The target is an ASCH domain-containing protein from Alphaproteobacteria, possibly just one domain of it. Its binding site is made largely of loops, bordered by helices and strands, and mixes hydrophobic side chains with charged ones.

Target sequence: MPAPRDALEHFAFGDSPATADALLALVLQGKKTATCWAASQGLKGSAPNARYVVLDGAGAPRAVIESTELVQRRFDEVPADFAAEEGEGDLSRAHWAAVHEDCFTREGTFAPDMALWCERFRLVEIIGEGADQ

Starting binder, a 122-residue nanobody: QVQLQESGGGLVQPGGSLRLSCAASGFTGYTLVESWVRQAPGEGREWVSRISGGGSYTNYADSVKGRFTIARDNVKNTLYLLMDSLKSDDTAVYYCARLVITGHGPMGFTYWGQGTQVTVSS

Modelled complex:
């Protein structure tokens, strides 16, 4: 029988293999428990209580996460606790906003009032070599 | 415009073989993972096989392990599924999928093909 996680949706955080590795490391360390994306791009397969396999920058499965909250918010109304849960930099909303403004500007979606899907999740399993060490 | 187009399906007898192809065009990001997924009539989608972009990780559903082989041709930008020892239970529409990190957002996105029908019957 295939393992249940092989049938789950697979994805990676970040906009490059290097950032996929960096953001995955934050998940594995318990520092990253939230993510967001432009609502204009749709749900991207996300659903409340669904589980997902998170890949590293080489495409290897490294973690299973479970969605615990999926809400739509304006970029300029993302609260500081959510920004901190994304786990990046000094955890401030100001840092979160600068990084995401840059990312969404490259994507062509940025506006201060743009709608985001904001998702919280929990780590439920570590996969592979990192989990065995 | 990104496109994935499957081909190579058809009618085959039990014990027979087919090679499915999935031609990709228009992609500009990093391909992290490519997959085959199938859907039998009246059923949900069933994951069949997965290969990483570098080829270092492959995996198969237990129902096809030892009979199916996933492979890539980077020159032709084409994904393959080599199917041997086909059974009636393998009858389904087979879809390819590609997970891409585009450089345009905070996470990657999976693109799907249109599907190709495989029918295994005498």
């Amino acid at each position: 029988m295939p393992a249940p996680r092989d049938a789950l949706e697979h994805f990676a955080f970040g906009d490059s293999p290097a950032t996929a590795d960096a953001l995955l490391a934050l998940v594995l360390q318990g520092k990253k428990t939230a993510t967001c994306w432009a609502a204009s791009q749709g749900l991207k397969g996300s659903a409340p209580n669904a589980r997902y396999v998170v890949l590293d920058g080489a495409g290897a499965p490294r973690a299973v996460i479970e969605s615990t909250e999926l809400v739509q918010r304006r970029f300029d109304e993302v609260p500081a606790d959510f920004a901190a849960e994304e786990g990046e930099g000094d955890l401030s909303r100001a840092h979160w906003a600068a990084v995401h403004e840059d990312c969404f500007t490259r994507e062509g979606t940025f506006a201060p009032d743009m709608a985001l899907w904001c998702e919280r999740f929990r780590l439920v399993e570590i996969i592979g070599e990192g989990a065995d060490q | 415009q990104v496109q994935l187009q499957e081909s190579g399906g058809g009618l085959v007898q039990p014990g027979g073989s087919l090679r499915l192809s999935c031609a990709a065009s228009g992609f500009t990001g990093y391909t992290l993972v490519e997959s085959w997924v199938r859907q039998a009539p009246g059923e949900g989608r069933e994951w069949v096989s997965r290969i990483s972009g570098g080829g270092s990780y492959t995996n198969y559903a237990d129902s096809v392990k030892g009979r199916f082989t996933i492979a890539r041709d980077n020159v032709k930008n084409t994904l393959y599924l080599l199917m041997d020892s086909l059974k009636s239970d393998d009858t389904a529409v087979y879809y390819c999928a590609r997970l891409v990190i585009t450089g345009h957002g905070p996470m990657g996105f999976t693109y799907w093909g249109q599907g190709t029908q495989v029918t295994v019957s005498s």

Numbering runs sequentially along each chain rather than following an antibody scheme. Every structure and effect on binding described here comes from computation, not experiment. Each mutant makes one change to the baseline, the best design so far, and is compared with it.

## Mutant 1: Met107Gln

How does Met107Gln, in CDR3, compare with the baseline?

It is predicted to bind about as well, so methionine stays. The binder's Met107 rests against target Trp37, whereas glutamine lies against target Phe13 and forms a backbone-to-backbone hydrogen bond with Gly14. The exchange appears roughly even.

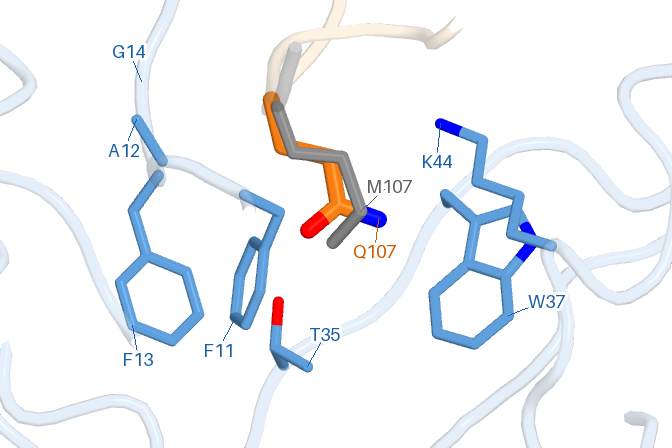
Met107Gln, with the old side chain gray, the new one orange, and target residues including Phe13, Gly14 and Trp37 blue. Each close-up shows one of several predicted models, with close polar atoms joined by dashes; the discussion ignores those that don't recur across predictions.

## Mutant 2: Tyr57Val

Does Tyr57Val, in CDR2, improve affinity?

No, predicted affinity drops. The binder's Tyr57 has no consistent target contact in this baseline, and the valine mutant cannot be placed reliably on the target. The contacts therefore do not explain the loss.

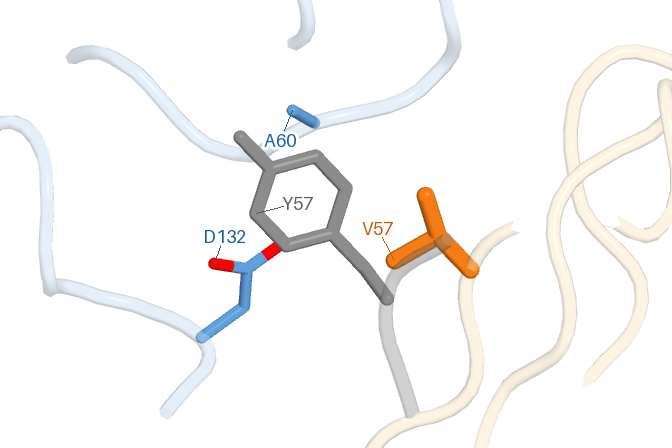
Tyr57Val with target Ala60 and Asp132.

## Mutant 3: Ile101Leu

How does binding shift, if at all, with Ile101Leu in CDR3?

Predicted binding shifts upward, and this mutant becomes the baseline. Isoleucine contacts target Asp15 and Ser16; leucine contacts Ser16 and Pro17, while the binder's Leu32 picks up target Ala58. The two side chains are equal in size, so moving the branch farther from the backbone may simply give a better fit near Pro17.

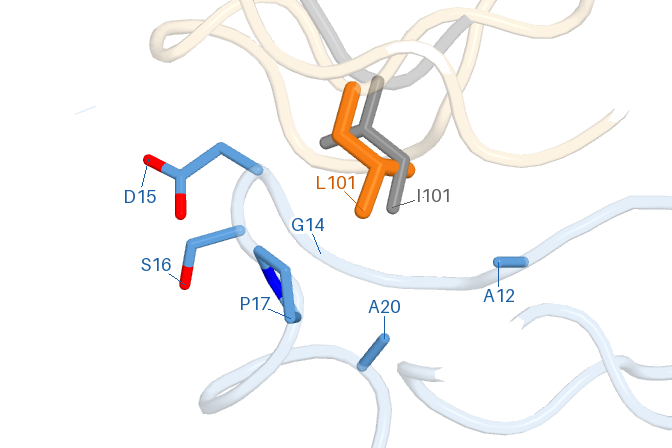
Ile101Leu with target Asp15, Ser16 and Pro17.

## Mutant 4: Tyr30Arg

Is Tyr30Arg, in CDR1, an improvement or a regression?

It is a large predicted regression. Both side chains lie against target Pro17, so the contacts alone do not show why. Aromatic rings often stack well on proline, and a flexible, charged arginine may be a poor substitute for that flat face.

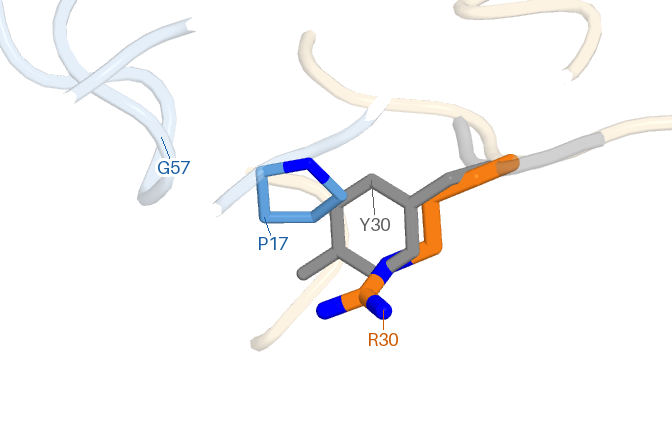
Tyr30Arg with target Pro17 and Gly57.

## Mutant 5: His104Ile

Is His104Ile, in CDR3, beneficial, detrimental or neutral?

It is predicted to be detrimental. The binder's His104 touches target Arg106 and Glu107, and isoleucine keeps only Glu107. A branched hydrocarbon may suit these charged neighbours poorly, or it may restrict the shape of the loop.

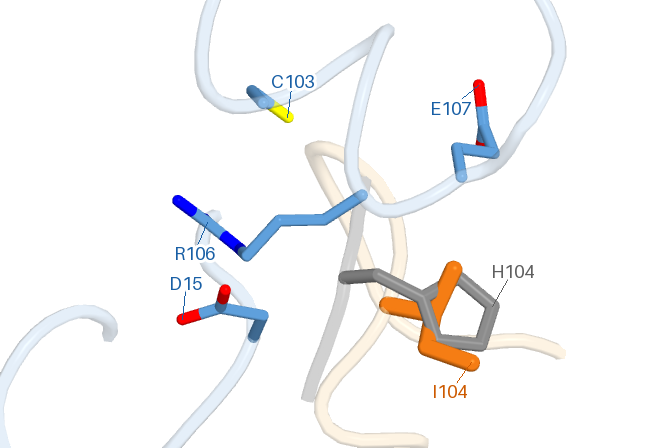
His104Ile with target Asp15, Arg106 and Glu107.

## Mutant 6: His104Gly

How does His104Gly affect the thermodynamic favourability of binding?

Computed favourability goes up, and glycine is carried forward. Histidine's contacts with target Arg106 and Glu107 give way to a hydrogen bond from the glycine backbone to target Asp15. The binder's Gly105 also gains a backbone-to-backbone bond with target Cys103. Glycine's flexibility plausibly lets the loop bring its main chain against the target.

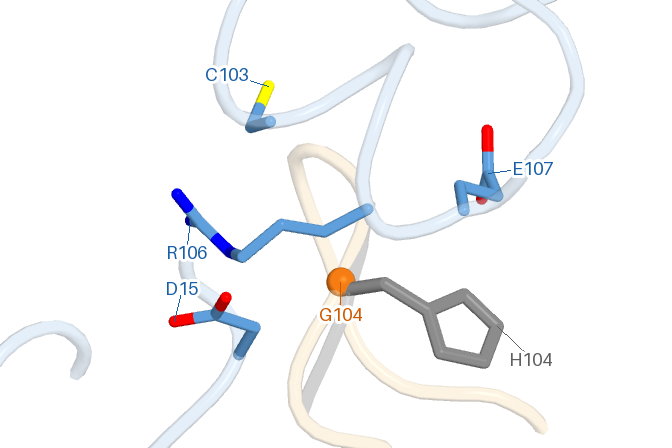
His104Gly with target Asp15, Cys103, Arg106 and Glu107.

## Mutant 7: Met107Gln

How does Met107Gln fare against a baseline that now carries Leu101 and Gly104?

It is expected to match the baseline, and methionine again stays. Here methionine contacts target Trp37 and shares a backbone hydrogen bond with Gly14, while glutamine contacts target Phe11 instead. A tie in both backgrounds suggests that this position accepts either long, unbranched side chain.

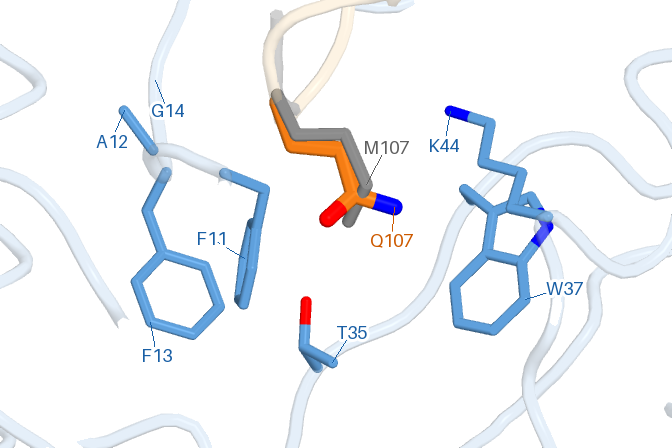
Met107Gln with target Phe11, Gly14 and Trp37.

## Mutant 8: Pro106Leu

Does Pro106Leu, in CDR3, raise affinity?

No, predicted affinity falls sharply. Proline nestles against target Trp37, Cys103 and Phe104. Leucine keeps the backbone bond to target Gly14 but trades Trp37 for Cys36 and His100. Among other shifts, the binder's Gly103 loses its hydrogen bonds to target Asp15 and Arg106. The proline ring probably both fits this aromatic patch and shapes the loop.

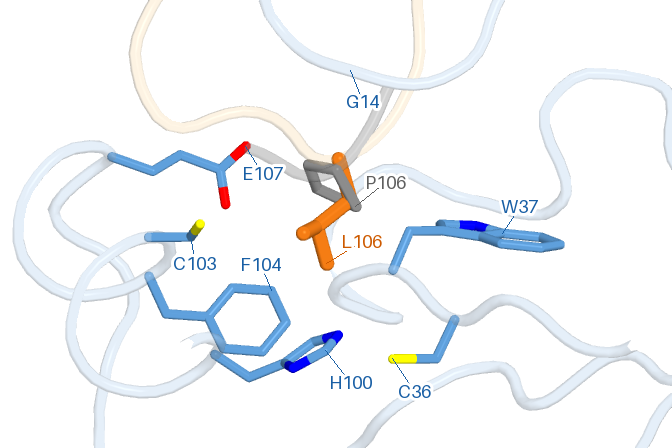
Pro106Leu with target Cys36, Trp37, His100, Cys103 and Phe104.

## Mutant 9: Gly105Ile

Which way, if either, does Gly105Ile in CDR3 move binding?

Modelled binding moves far downward. Glycine's backbone bond with target Cys103 is replaced by packing against Glu107, and the binder's Gly103 loses its bonds to target Asp15 and Arg106. New contacts from binder Val33 and Met107 do not compensate. A bulky side chain here likely disturbs the loop's close backbone fit.

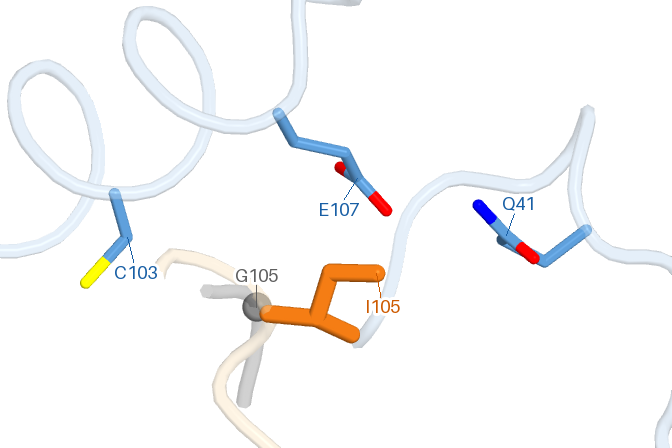
Gly105Ile with target Gln41, Cys103 and Glu107.

## Mutant 10: Thr102Ile

Is Thr102Ile, in CDR3, a step forward or back?

It is predicted to be a large step back, although either residue only grazes target Asp15. The losses lie elsewhere: binder Leu32 leaves target Ala58, binder Leu101 leaves target Pro17, and binder Gly103 loses its backbone bond with target Asp15. Threonine may support the loop shape that positions these residues.

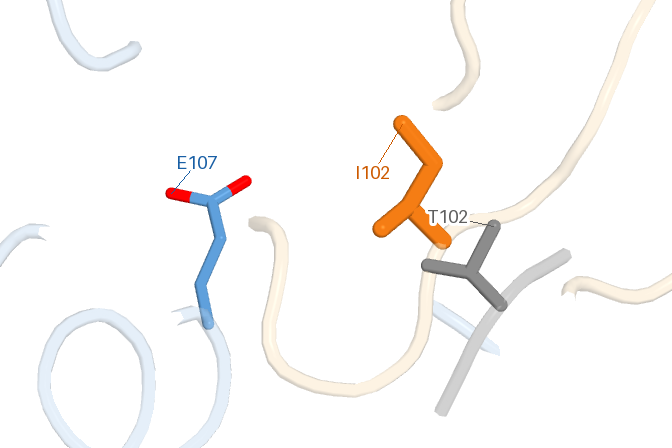
Thr102Ile with target Glu107.

## Mutant 11: Pro106Ala

Which word describes Pro106Ala: beneficial, detrimental or neutral?

The prediction is strongly detrimental. Alanine retains the backbone bond with target Gly14 and the contact with Phe104, but loses Trp37 and Cys103. Since the larger leucine also loses Trp37 and fares badly, proline's particular shape and rigidity seem to matter more than size alone.

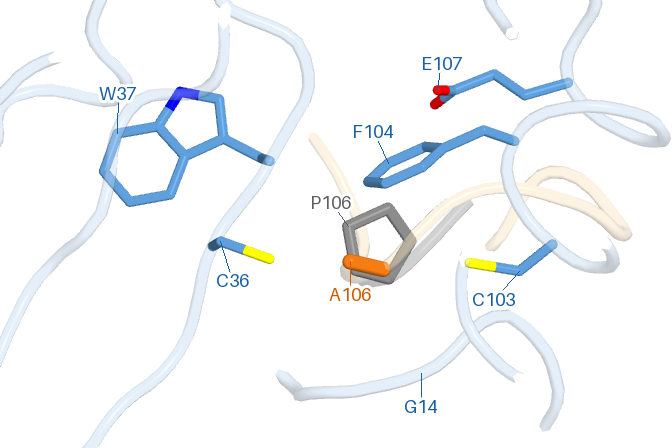
Pro106Ala with target Gly14, Trp37, Cys103 and Phe104.

## Mutant 12: Gly103Pro

What does Gly103Pro, in CDR3, do to the favourability of binding?

Computed favourability goes down. The glycine backbone hydrogen-bonds to target Asp15 and Arg106, whereas proline merely brushes them and Glu107. The binder's Gly105 also loses its bond with target Cys103. Proline lacks an amide hydrogen and restricts backbone angles, and either property could upset this network.

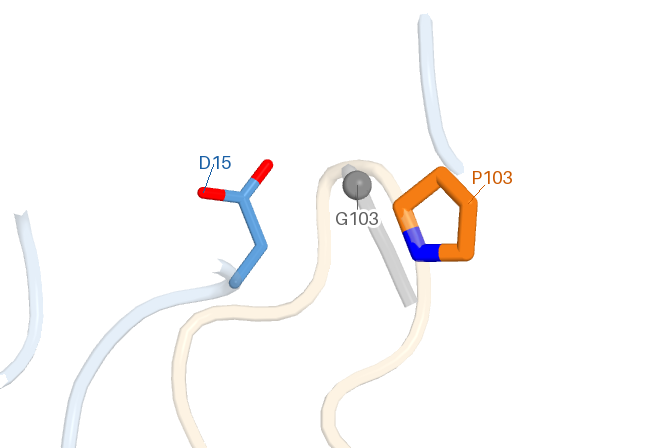
Gly103Pro with target Asp15.

## Mutant 13: Phe109Gln

How does Phe109Gln, in CDR3, measure up to the baseline?

It is predicted to bind better and becomes the new baseline. Phenylalanine only leans on target Gln41, while glutamine hydrogen-bonds to Gln41, Lys44 and Glu107. An amide can both donate and accept hydrogen bonds, which probably suits this polar patch better than an aromatic ring does.

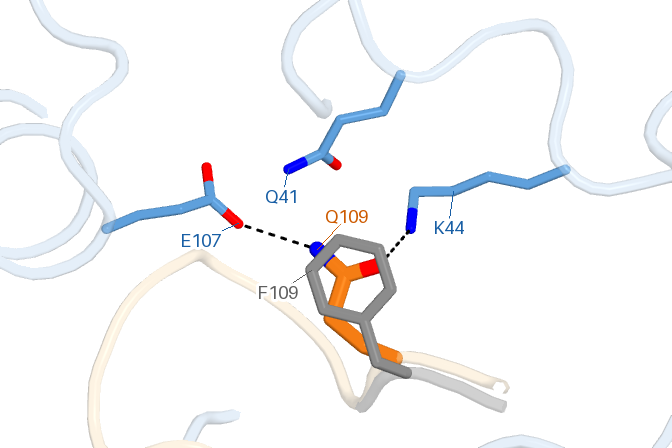
Phe109Gln with target Gln41, Lys44 and Glu107.

## Mutant 14: Gln109Asn

Does Gln109Asn improve affinity?

No, predicted affinity holds about steady, and glutamine stays. The shorter asparagine keeps the hydrogen bond to target Lys44 but not those to Gln41 and Glu107. An amide that reaches Lys44 may be enough, with the other bonds adding little.

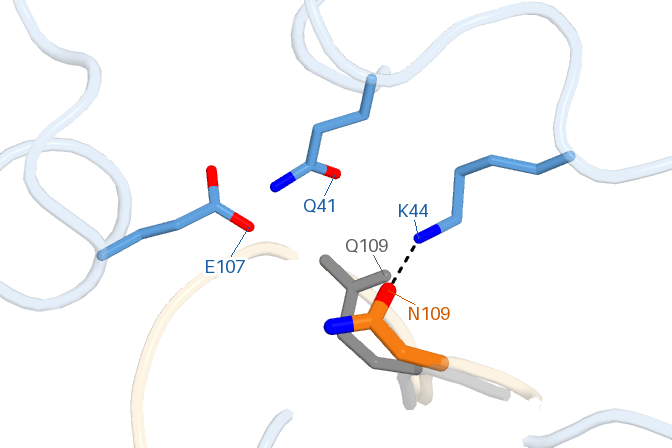
Gln109Asn with target Gln41, Lys44 and Glu107.

## Mutant 15: Arg50Pro

Does binding shift with Arg50Pro in CDR2, and in which direction?

Predicted binding shifts downward. Arginine hydrogen-bonds to target His10 and the backbone of Asp6, and also lies against His10; proline makes no lasting contact. Binder Asn59 loses its bond to Asp6, and binder Glu46 comes near that like-charged residue. Binder Trp47 gains a backbone bond with Asp6 and contact with target Glu9, which may soften the loss.

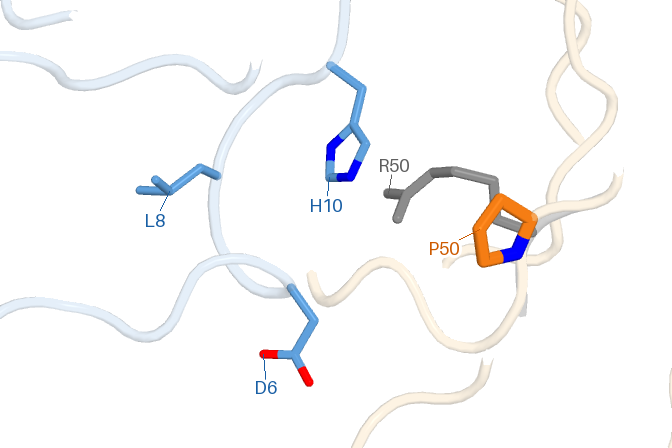
Arg50Pro with target Asp6, Leu8 and His10.

## Mutant 16: Leu101Asn

Is Leu101Asn an improvement or a regression?

It is a large regression in modelled binding. Leucine lies along target Asp15, Ser16 and Pro17, whereas asparagine offers only a hydrogen bond to the Gly14 backbone. The binder's Leu32 also slips off target Gly57, Ala58 and Gly59. As the side chains are similar in size, the loss of nonpolar packing is the likely cause.

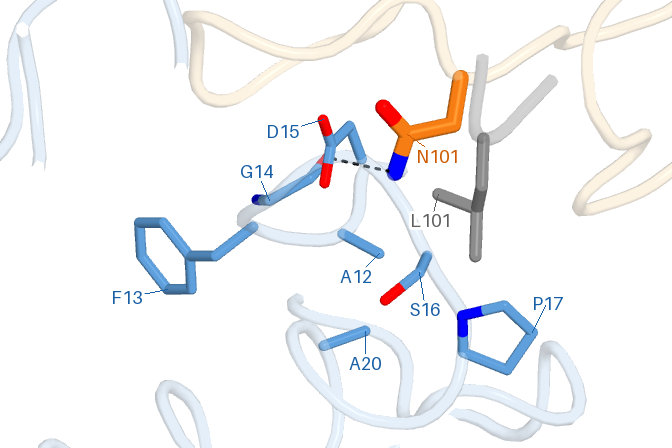
Leu101Asn with target Gly14, Asp15, Ser16 and Pro17.

## Mutant 17: Leu32Arg

Is Leu32Arg, in CDR1, helpful, harmful or neutral?

It is predicted to be very harmful. Leucine covers target Leu55, Gly57, Ala58 and Gly59. Arginine keeps only Gly57, adding a hydrogen bond to its backbone, and the binder's Gln109 loses its bonds to target Lys44 and Glu107. A long, charged side chain appears ill suited to the largely nonpolar surface that leucine covers.

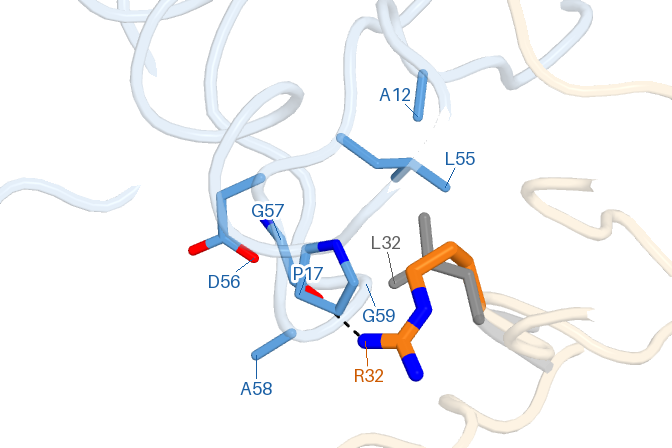
Leu32Arg with target Leu55, Gly57, Ala58 and Gly59.

## Mutant 18: Arg50His

How is the favourability of binding affected by Arg50His?

Computed favourability drops steeply. Arginine's bonds to target Asp6 and His10 disappear, and histidine only skims His10 and Gly59. Binder Trp47 and Asn59 also lose hold of Asp6. Like proline, histidine probably lacks arginine's reach, and here no new contacts make up for it.

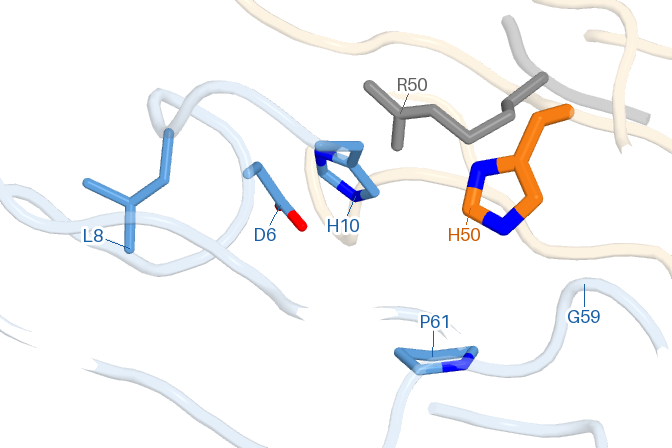
Arg50His with target Asp6, His10 and Gly59.

## The resulting design

The best design carries Ile101Leu, His104Gly and Phe109Gln. It is predicted to bind far better than the starting nanobody, and its interface is modelled with confidence.

Final sequence: QVQLQESGGGLVQPGGSLRLSCAASGFTGYTLVESWVRQAPGEGREWVSRISGGGSYTNYADSVKGRFTIARDNVKNTLYLLMDSLKSDDTAVYYCARLVLTGGGPMGQTYWGQGTQVTVSS

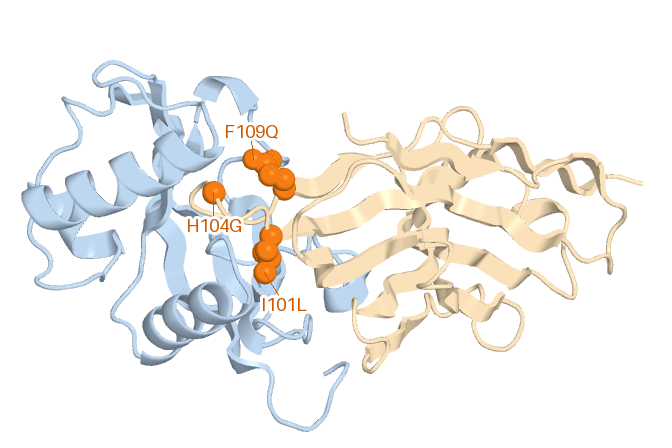
The whole final complex, with the target pale blue, the binder pale orange, and the side chains that differ from the start as orange spheres.

## What this target wants

The predictions favor a CDR3 that binds largely through its backbone. Binder Gly103, Gly104, Gly105, Pro106 and Gly108 together hydrogen-bond to target Ala12, Gly14, Asp15, Cys103 and Arg106, while the proline ring meets target Trp37 and Phe104. The glycine run at 103 to 105 and Pro106 are best kept, as is Thr102 despite its scant contact.

Around this loop, the predictions favor leucine at binder positions 32 and 101, against the target's Leu55 to Gly59 and Asp15 to Pro17 stretches respectively, and tyrosine at 30 beside target Pro17. They also favor arginine at 50 to reach target Asp6 and His10, and an amide at 109 near target Lys44. Position 107 accepts methionine or glutamine.

The binder changes to avoid, on these predictions, are arginine at 30 or 32, asparagine at 101, proline or histidine at 50, valine at 57, isoleucine at 102, 104 or 105, proline at 103, and leucine or alanine at 106.